The target is nitric oxide dioxygenase from Reichenbachiella: MTNTVAITPYNKKLVRATFWMVEPKADEAAEIFYTKLFEMSPELRPLFKGNMRDQGKRMMEMLSTVVKGLNTLDVLAPLVRSMGRRHVNYGIKTEHYNMAAAALMYSLKEELQENWNEEVESAWLEVYQTVSDIMQSA

The starting binder is a nanobody, numbered sequentially along its chain: QLQLVESGGGLVQAGGSMRLSCAASGSAFTLRSGWHRQAPGKQRELVAAIGRVTTTYDDSVKGRFTISRDNTKNTVYLQMNSLKVEDTAVYYCARQAISNYKPTTYWGQGTQVTVSS

Modelled complex:
């Protein structure tokens, strides 16, 4: 009996639709995310060298890639595992992934306003945890 | 606001099997679930954890214990086979979740597992 849960087609549609709404405001979404993340995990701040605007753009590009490839996550898995290995080298632990999940949900909530609800949040958490589990398995 | 209730513990002979259950009530967005145990005089230790696509086991239980989940019942299980006296402990379920946009760990009250030789 396996208890891993695949992302439902309905939840994939919710994530894609709501990401479309966030994408024009990607720079703002990234800023809210990192502000919230560093508030919860100040020890992560020294790991981010260079221009935070450029880091935000890279983060949003990766998120776009994941959202657009939700039906082919097995094709994306090597890229996701490579990201996970880099995080281990930086000392990233499970607690940091949990904080990042919370920061992402907060950023999406702020960007989506009335389009944010429990159903949308649950869908994004399914996607995030699937990707995060792959990253942590590296 | 998540409450976790463990059940299924008790006395079992070495070599036997036992299944623990952890039912959750309330609402919170769950990240990972797990089982921990604490033997007398020892610190609480992770036994098994389950995420969306992965499971993790302590080396001492690998091959003997299986963690699983039934999302329709909001319940996480620990199947324990080939039990040894050293598996004797209070077993706690844990659930990592997000509450009010903050990560939170919820714990059950624990269930005693006693393995007799």
């Amino acid at each position: 009996m396996t208890n891993t849960v695949a992302i439902t087609p309905y939840n994939k549609k919710l994530v894609r639709a709501t990401f479309w709404m966030v994408e024009p405001k990607a720079d703002e979404a990234a800023e809210i995310f990192y502000t919230k993340l560093f508030e919860m995990s100040p020890e992560l701040r020294p790991l981010f060298k260079g221009n935070m605007r450029d880091q935000g753009k890279r983060m949003m590009e990766m998120l776009s890639t994941v959202v657009k490839g939700l039906n082919t996550l097995d094709v994306l898995a090597p890229l996701v595992r490579s990201m996970g290995r880099r995080h281990v080298n930086y000392g990233i632990k499970t607690e940091h992934y949990n904080m990042a999940a919370a920061a992402l949900m907060y950023s999406l909530k702020e960007e989506l306003q009335e389009n944010w609800n429990e159903e949308v949040e649950s869908a994004w958490l399914e996607v995030y945890q699937t990707v995060s589990d792959i990253m942590q398995s590296a | 606001q998540l409450q976790l209730v463990e059940s299924g513990g008790g006395l079992v002979q070495a070599g036997g099997s036992m299944r623990l259950s952890c039912a959750a009530s309330g609402s919170a967005f769950t990240l990972r679930s797990g089982w921990h145990r604490q033997a007398p005089g020892k610190q609480r230790e992770l036994v098994a954890a389950i995420g969306r696509v992965t499971t993790t086991y302590d080396d001492s239980v690998k091959g003997r214990f299986t963690i699983s989940r039934d999302n329709t019942k909001n319940t996480v299980y620990l199947q324990m086979n080939s039990l040894k006296v050293e598996d004797t402990a209070v077993y706690y379920c844990a659930r990592q979740a997000i509450s009010n946009y903050k990560p939170t760990t919820y714990w059950g009250q624990g269930t005693q597992v006693t393995v007799s030789s």

Every statement about binding rests on a prediction, with structures and outcomes alike computed rather than measured.

The first mutant has tryptophan in place of Tyr101, in the binder's CDR3, and is predicted to be severely damaging. The tyrosine lies against the target's Met105, Tyr106 and Lys109 and hydrogen-bonds to its Trp116. With tryptophan, no reliable binding arrangement emerges, perhaps because the larger ring neither fits the site nor offers the hydroxyl.

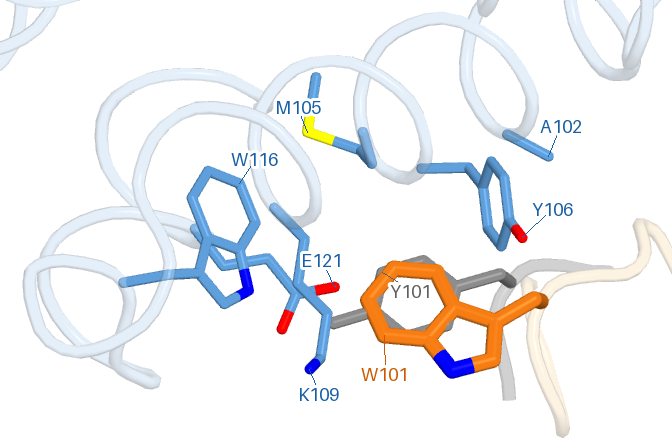
Tryptophan (orange) in place of Tyr101 (gray), with target residues including Met105, Tyr106, Lys109 and Trp116 in blue. Dashes in these pictures mark polar contacts in a single prediction; the text goes by what most predictions agree on, which may be fewer bonds.

Arginine in place of Tyr101 is expected to reduce affinity. This complex is also too uncertain to interpret, but a flexible cation is plausibly a poor substitute for an aromatic ring beside the target's positively charged Lys109.

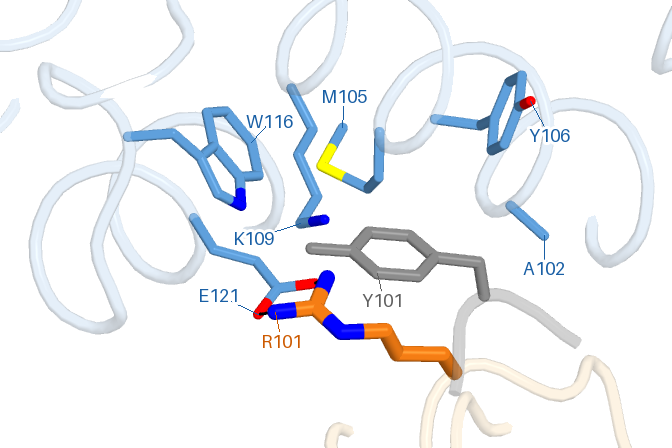
Arginine in place of Tyr101, with the target's Met105, Tyr106, Lys109 and Trp116.

With threonine in place of Pro103, further along CDR3, computed binding goes down sharply. Proline rests on the target's Asn98 and Met99, whereas the mutant cannot be placed with confidence. Threonine branches close to the backbone, which may suit this part of the loop badly.

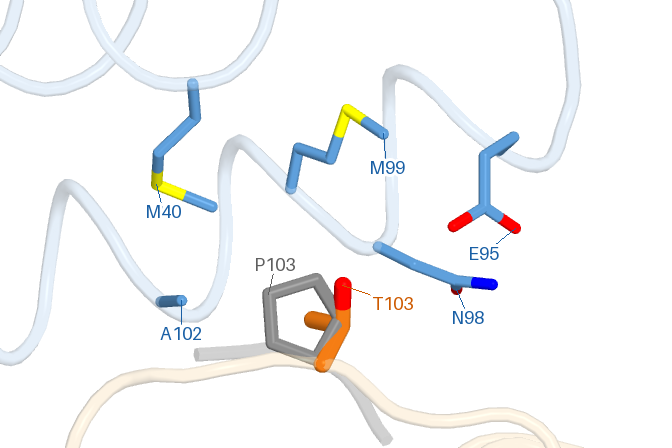
Threonine in place of Pro103, with the target's Met40, Asn98 and Met99.

Aspartate in place of Gln96, also in CDR3, is expected to enhance affinity greatly. Glutamine hydrogen-bonds to the target's Asn98, and aspartate both keeps that bond and packs against the residue. The shorter, charged side chain seems to fit well enough to outweigh the loss of backbone hydrogen bonds from binder Leu31 to target Gln129 and from binder Arg52 to target Asp133. This mutant becomes the baseline, on which further replacements are made and judged.

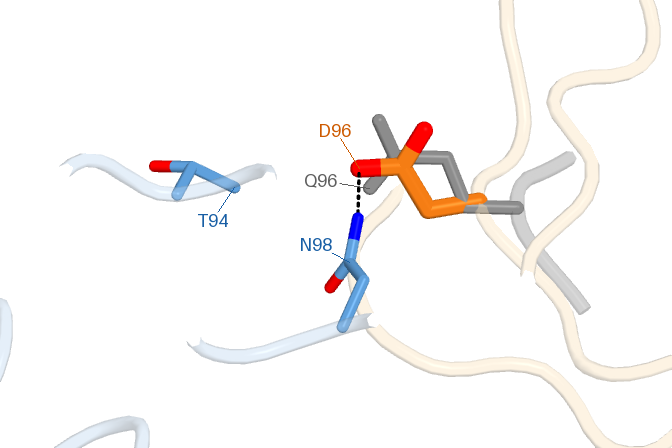
Aspartate in place of Gln96, with the target's Thr94 and Asn98.

Threonine in place of Asp96 is predicted to be damaging. It only grazes the target's Asn98, giving up the aspartate's hydrogen bond and packing. Binder Leu31 regains its bond to target Gln129, but a firm hold on Asn98 appears to matter more, and Asp96 stays.

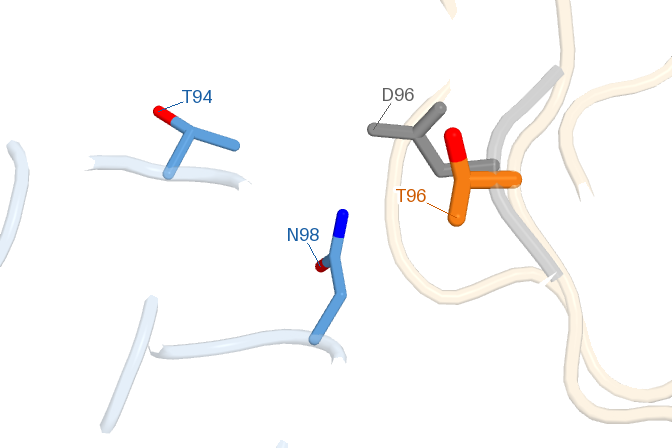
Threonine in place of Asp96, with the target's Thr94 and Asn98.

For valine in place of the binder's Ile98, computed binding goes up. This CDR3 side chain still covers the target's Ala101 and Ala102 and now meets its Leu125 too. The backbone bonds of binder Leu31 and Arg52 return, and binder Pro103 reaches target Met40, suggesting that a smaller hydrophobic group lets the surfaces settle together. Val98 joins Asp96 in the baseline.

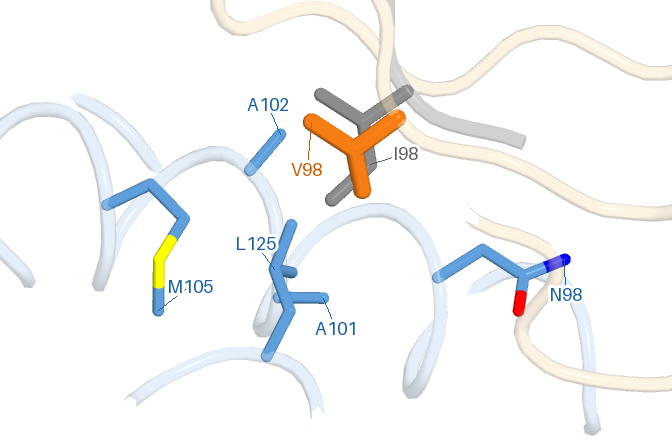
Valine in place of Ile98, with the target's Ala101, Ala102 and Leu125.

Isoleucine in place of Tyr101 is expected to reduce affinity greatly. It still contacts the target's Met105, Tyr106 and Lys109, but loses both the packing and the hydrogen bond with Trp116. Target Ala102 also exchanges binder Val98 for Pro103 as a partner. Hydrophobic bulk alone is apparently no substitute for tyrosine's reach and polar tip.

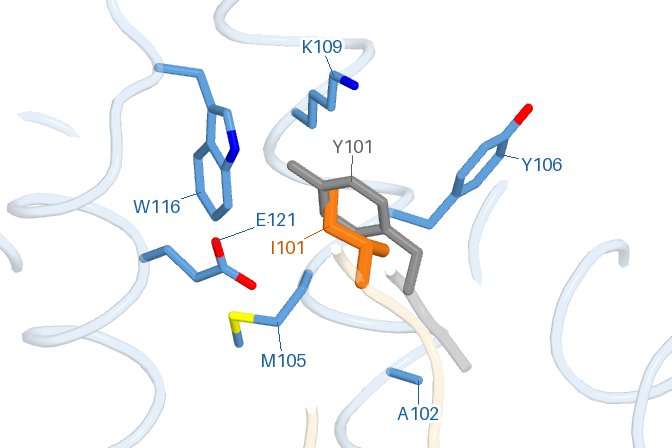
Isoleucine in place of Tyr101, with the target's Met105, Tyr106, Lys109 and Trp116.

Asparagine in place of Pro103 is predicted to be tolerated, with binding essentially unchanged. It keeps contact with the target's Asn98 and Met99 and lets go of Met40, so neither that contact nor the proline ring seems essential. The baseline retains proline.

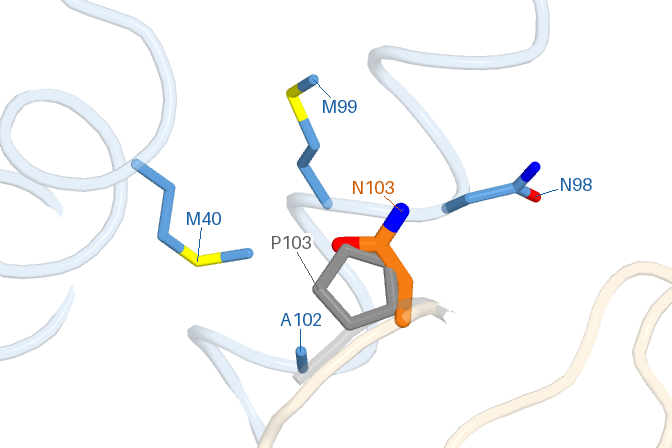
Asparagine in place of Pro103, with the target's Met40, Asn98 and Met99.

In CDR2, phenylalanine in place of Arg52 sends computed binding down. Arginine forms a salt bridge with the target's Glu126 and hydrogen-bonds to Gln129, Thr130 and the backbone of Val5 and Ala6. Phenylalanine preserves much of the packing, and its backbone bonds to target Val5 and Asp133, but its ring cannot sustain the polar network, which probably explains the decline. Binder Phe29 and Thr30 also lose their hold on target Gln129.

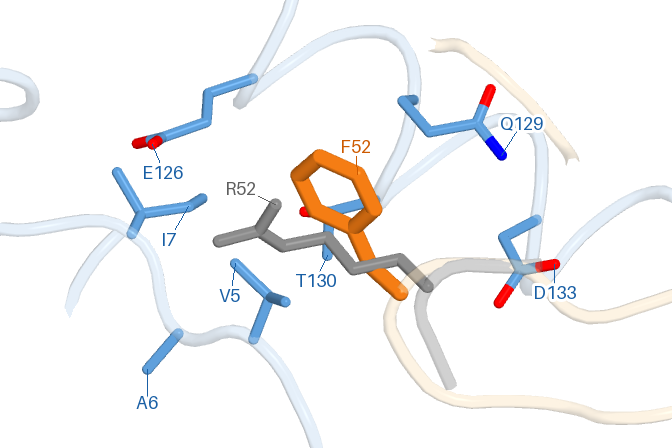
Phenylalanine in place of Arg52, with the target's Val5, Glu126, Gln129, Thr130 and Asp133.

Glycine in place of the binder's Lys102, in CDR3, is predicted to be damaging. Lysine merely brushes the target's Ala102, and glycine makes no lasting contact, yet the whole binder shifts. It picks up contacts with target Asn3, Tyr128 and Gln136, while binder Phe29 leaves target Glu126 and the hydrogen bonds from binder Asp96 to target Asn98 and binder Leu31 to target Gln129 break. Glycine's flexibility may unsettle the loop.

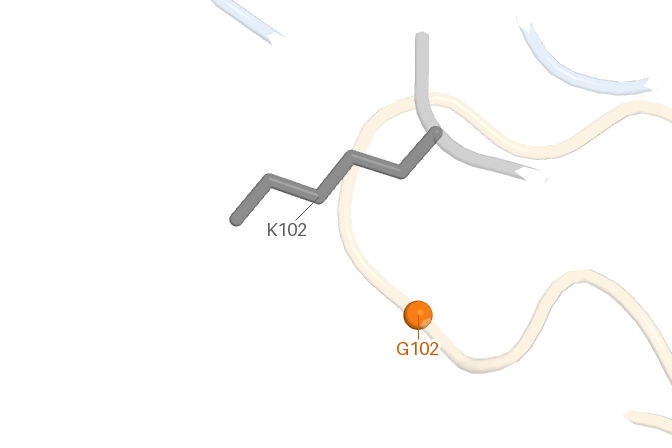
Glycine in place of Lys102, with the previous binder superimposed on the mutant's pose and no target residue near enough to draw.

Asparagine in place of Gly51, in CDR2, is expected to reduce affinity severely. Glycine makes only glancing contact with the target's Asp133, and the mutant yields no dependable model of the complex. There may be little room for a side chain here, or the loop may need glycine's backbone freedom.

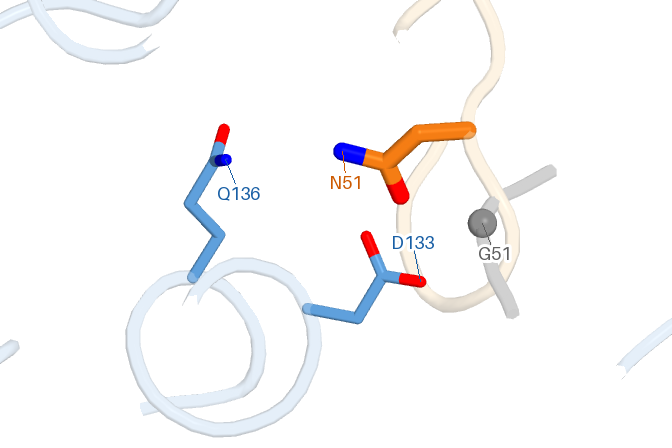
Asparagine in place of Gly51, with the target's Asp133 and Gln136.

With histidine in place of Gly51, computed binding goes down steeply. Histidine presses against the target's Asp133, which loses its salt bridge to binder Arg32 and its packing with binder Val53. Those two side chains find target Thr94 and Asn3, respectively, and binder Leu31 no longer packs against target Gln129. The added bulk appears to displace better partners of Asp133.

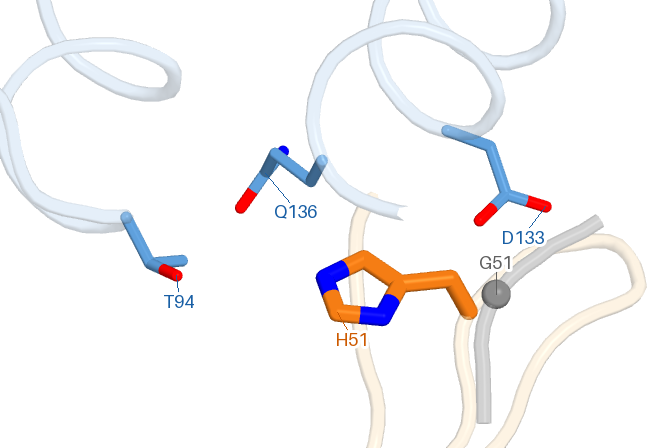
Histidine in place of Gly51, with the target's Thr94, Asp133 and Gln136.

Valine in place of Thr54, in the same loop, is predicted to be damaging. Similar in shape, it retains the packing against the target's Asp133 and Ser137 and the backbone bond to Asp133, but lacks the hydroxyl that also bonds to that aspartate. Contacts of binder Phe29, Ile50 and Arg52 change too, though the missing hydroxyl is the likeliest cause.

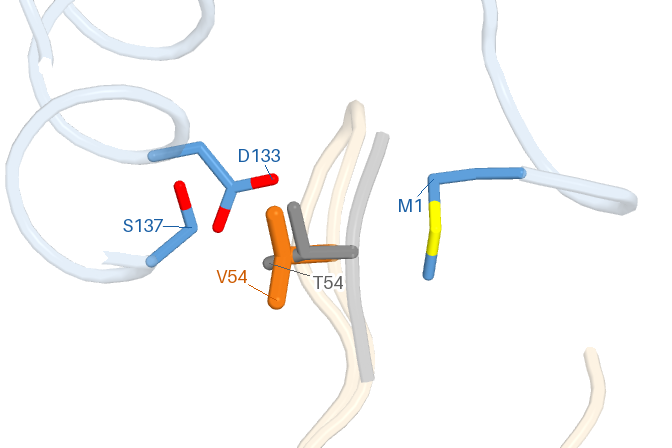
Valine in place of Thr54, with the target's Met1, Asp133 and Ser137.

In CDR1, valine in place of Phe29 leaves computed binding about level. The ring spans the target's Leu125, Glu126 and Gln129, whereas valine sits on Ser122 and Leu125. Elsewhere, contacts form with target Asn3 and Val5, while binder Arg52 loses its backbone bond to target Asp133 and binder Pro103 parts from target Met40. Gains and losses seem to cancel, and the baseline keeps Phe29.

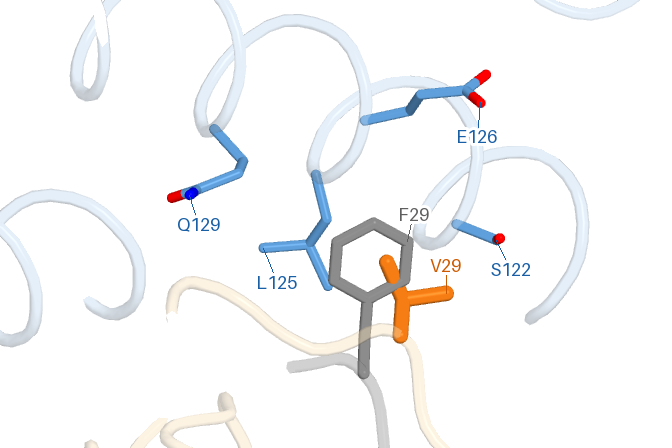
Valine in place of Phe29, with the target's Ser122, Leu125, Glu126 and Gln129.

Alanine in place of Pro103 is predicted to be advantageous and is carried forward. Like proline it lies against the target's Asn98 and Met99, although it does not reach Met40. Asparagine has the same partners without the benefit, so the contacts do not explain the gain.

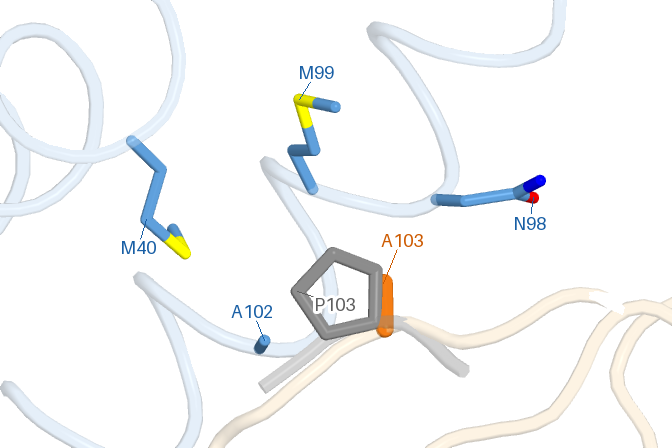
Alanine in place of Pro103, with the target's Met40, Asn98 and Met99.

The best design overall combines Asp96, Val98 and Ala103. Its interface is modelled with confidence, and its predicted binding is far better than that of the starting nanobody.

Its sequence is: QLQLVESGGGLVQAGGSMRLSCAASGSAFTLRSGWHRQAPGKQRELVAAIGRVTTTYDDSVKGRFTISRDNTKNTVYLQMNSLKVEDTAVYYCARDAVSNYKATTYWGQGTQVTVSS

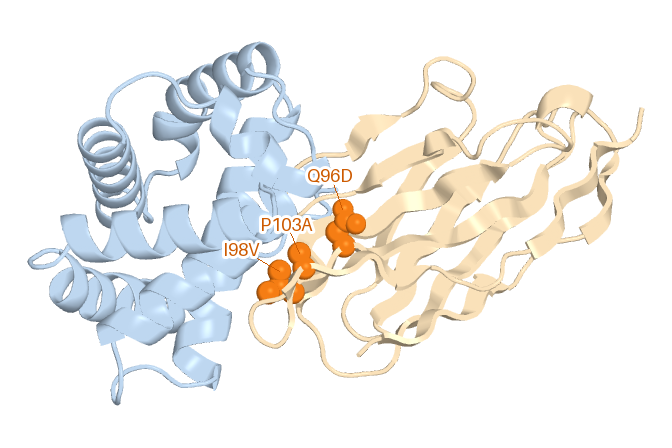
The final complex, with the target in pale blue, the binder in pale orange and the side chains that differ from the start as orange spheres.

The predictions favor a binder that meets this target with a polar CDR2 and a closely fitted CDR3. In CDR2, they prefer arginine at 52 for the network around the target's Glu126, Gln129 and Thr130, a hydroxyl at 54 for its Asp133, and glycine at 51, which leaves that aspartate free to pair with binder Arg32. In CDR3, they favor tyrosine at 101 to reach target Trp116, aspartate at 96 to engage target Asn98, a compact valine at 98 against target Ala102 and Leu125, and a small alanine at 103. Binder position 29 accepts either phenylalanine or valine.

The predictions disfavor added bulk at binder position 51, nonpolar replacements at 52 and 54, glycine at 102, and tryptophan, arginine or isoleucine at 101. Threonine also fares poorly at 96 and at 103, although the latter result comes only from the starting background.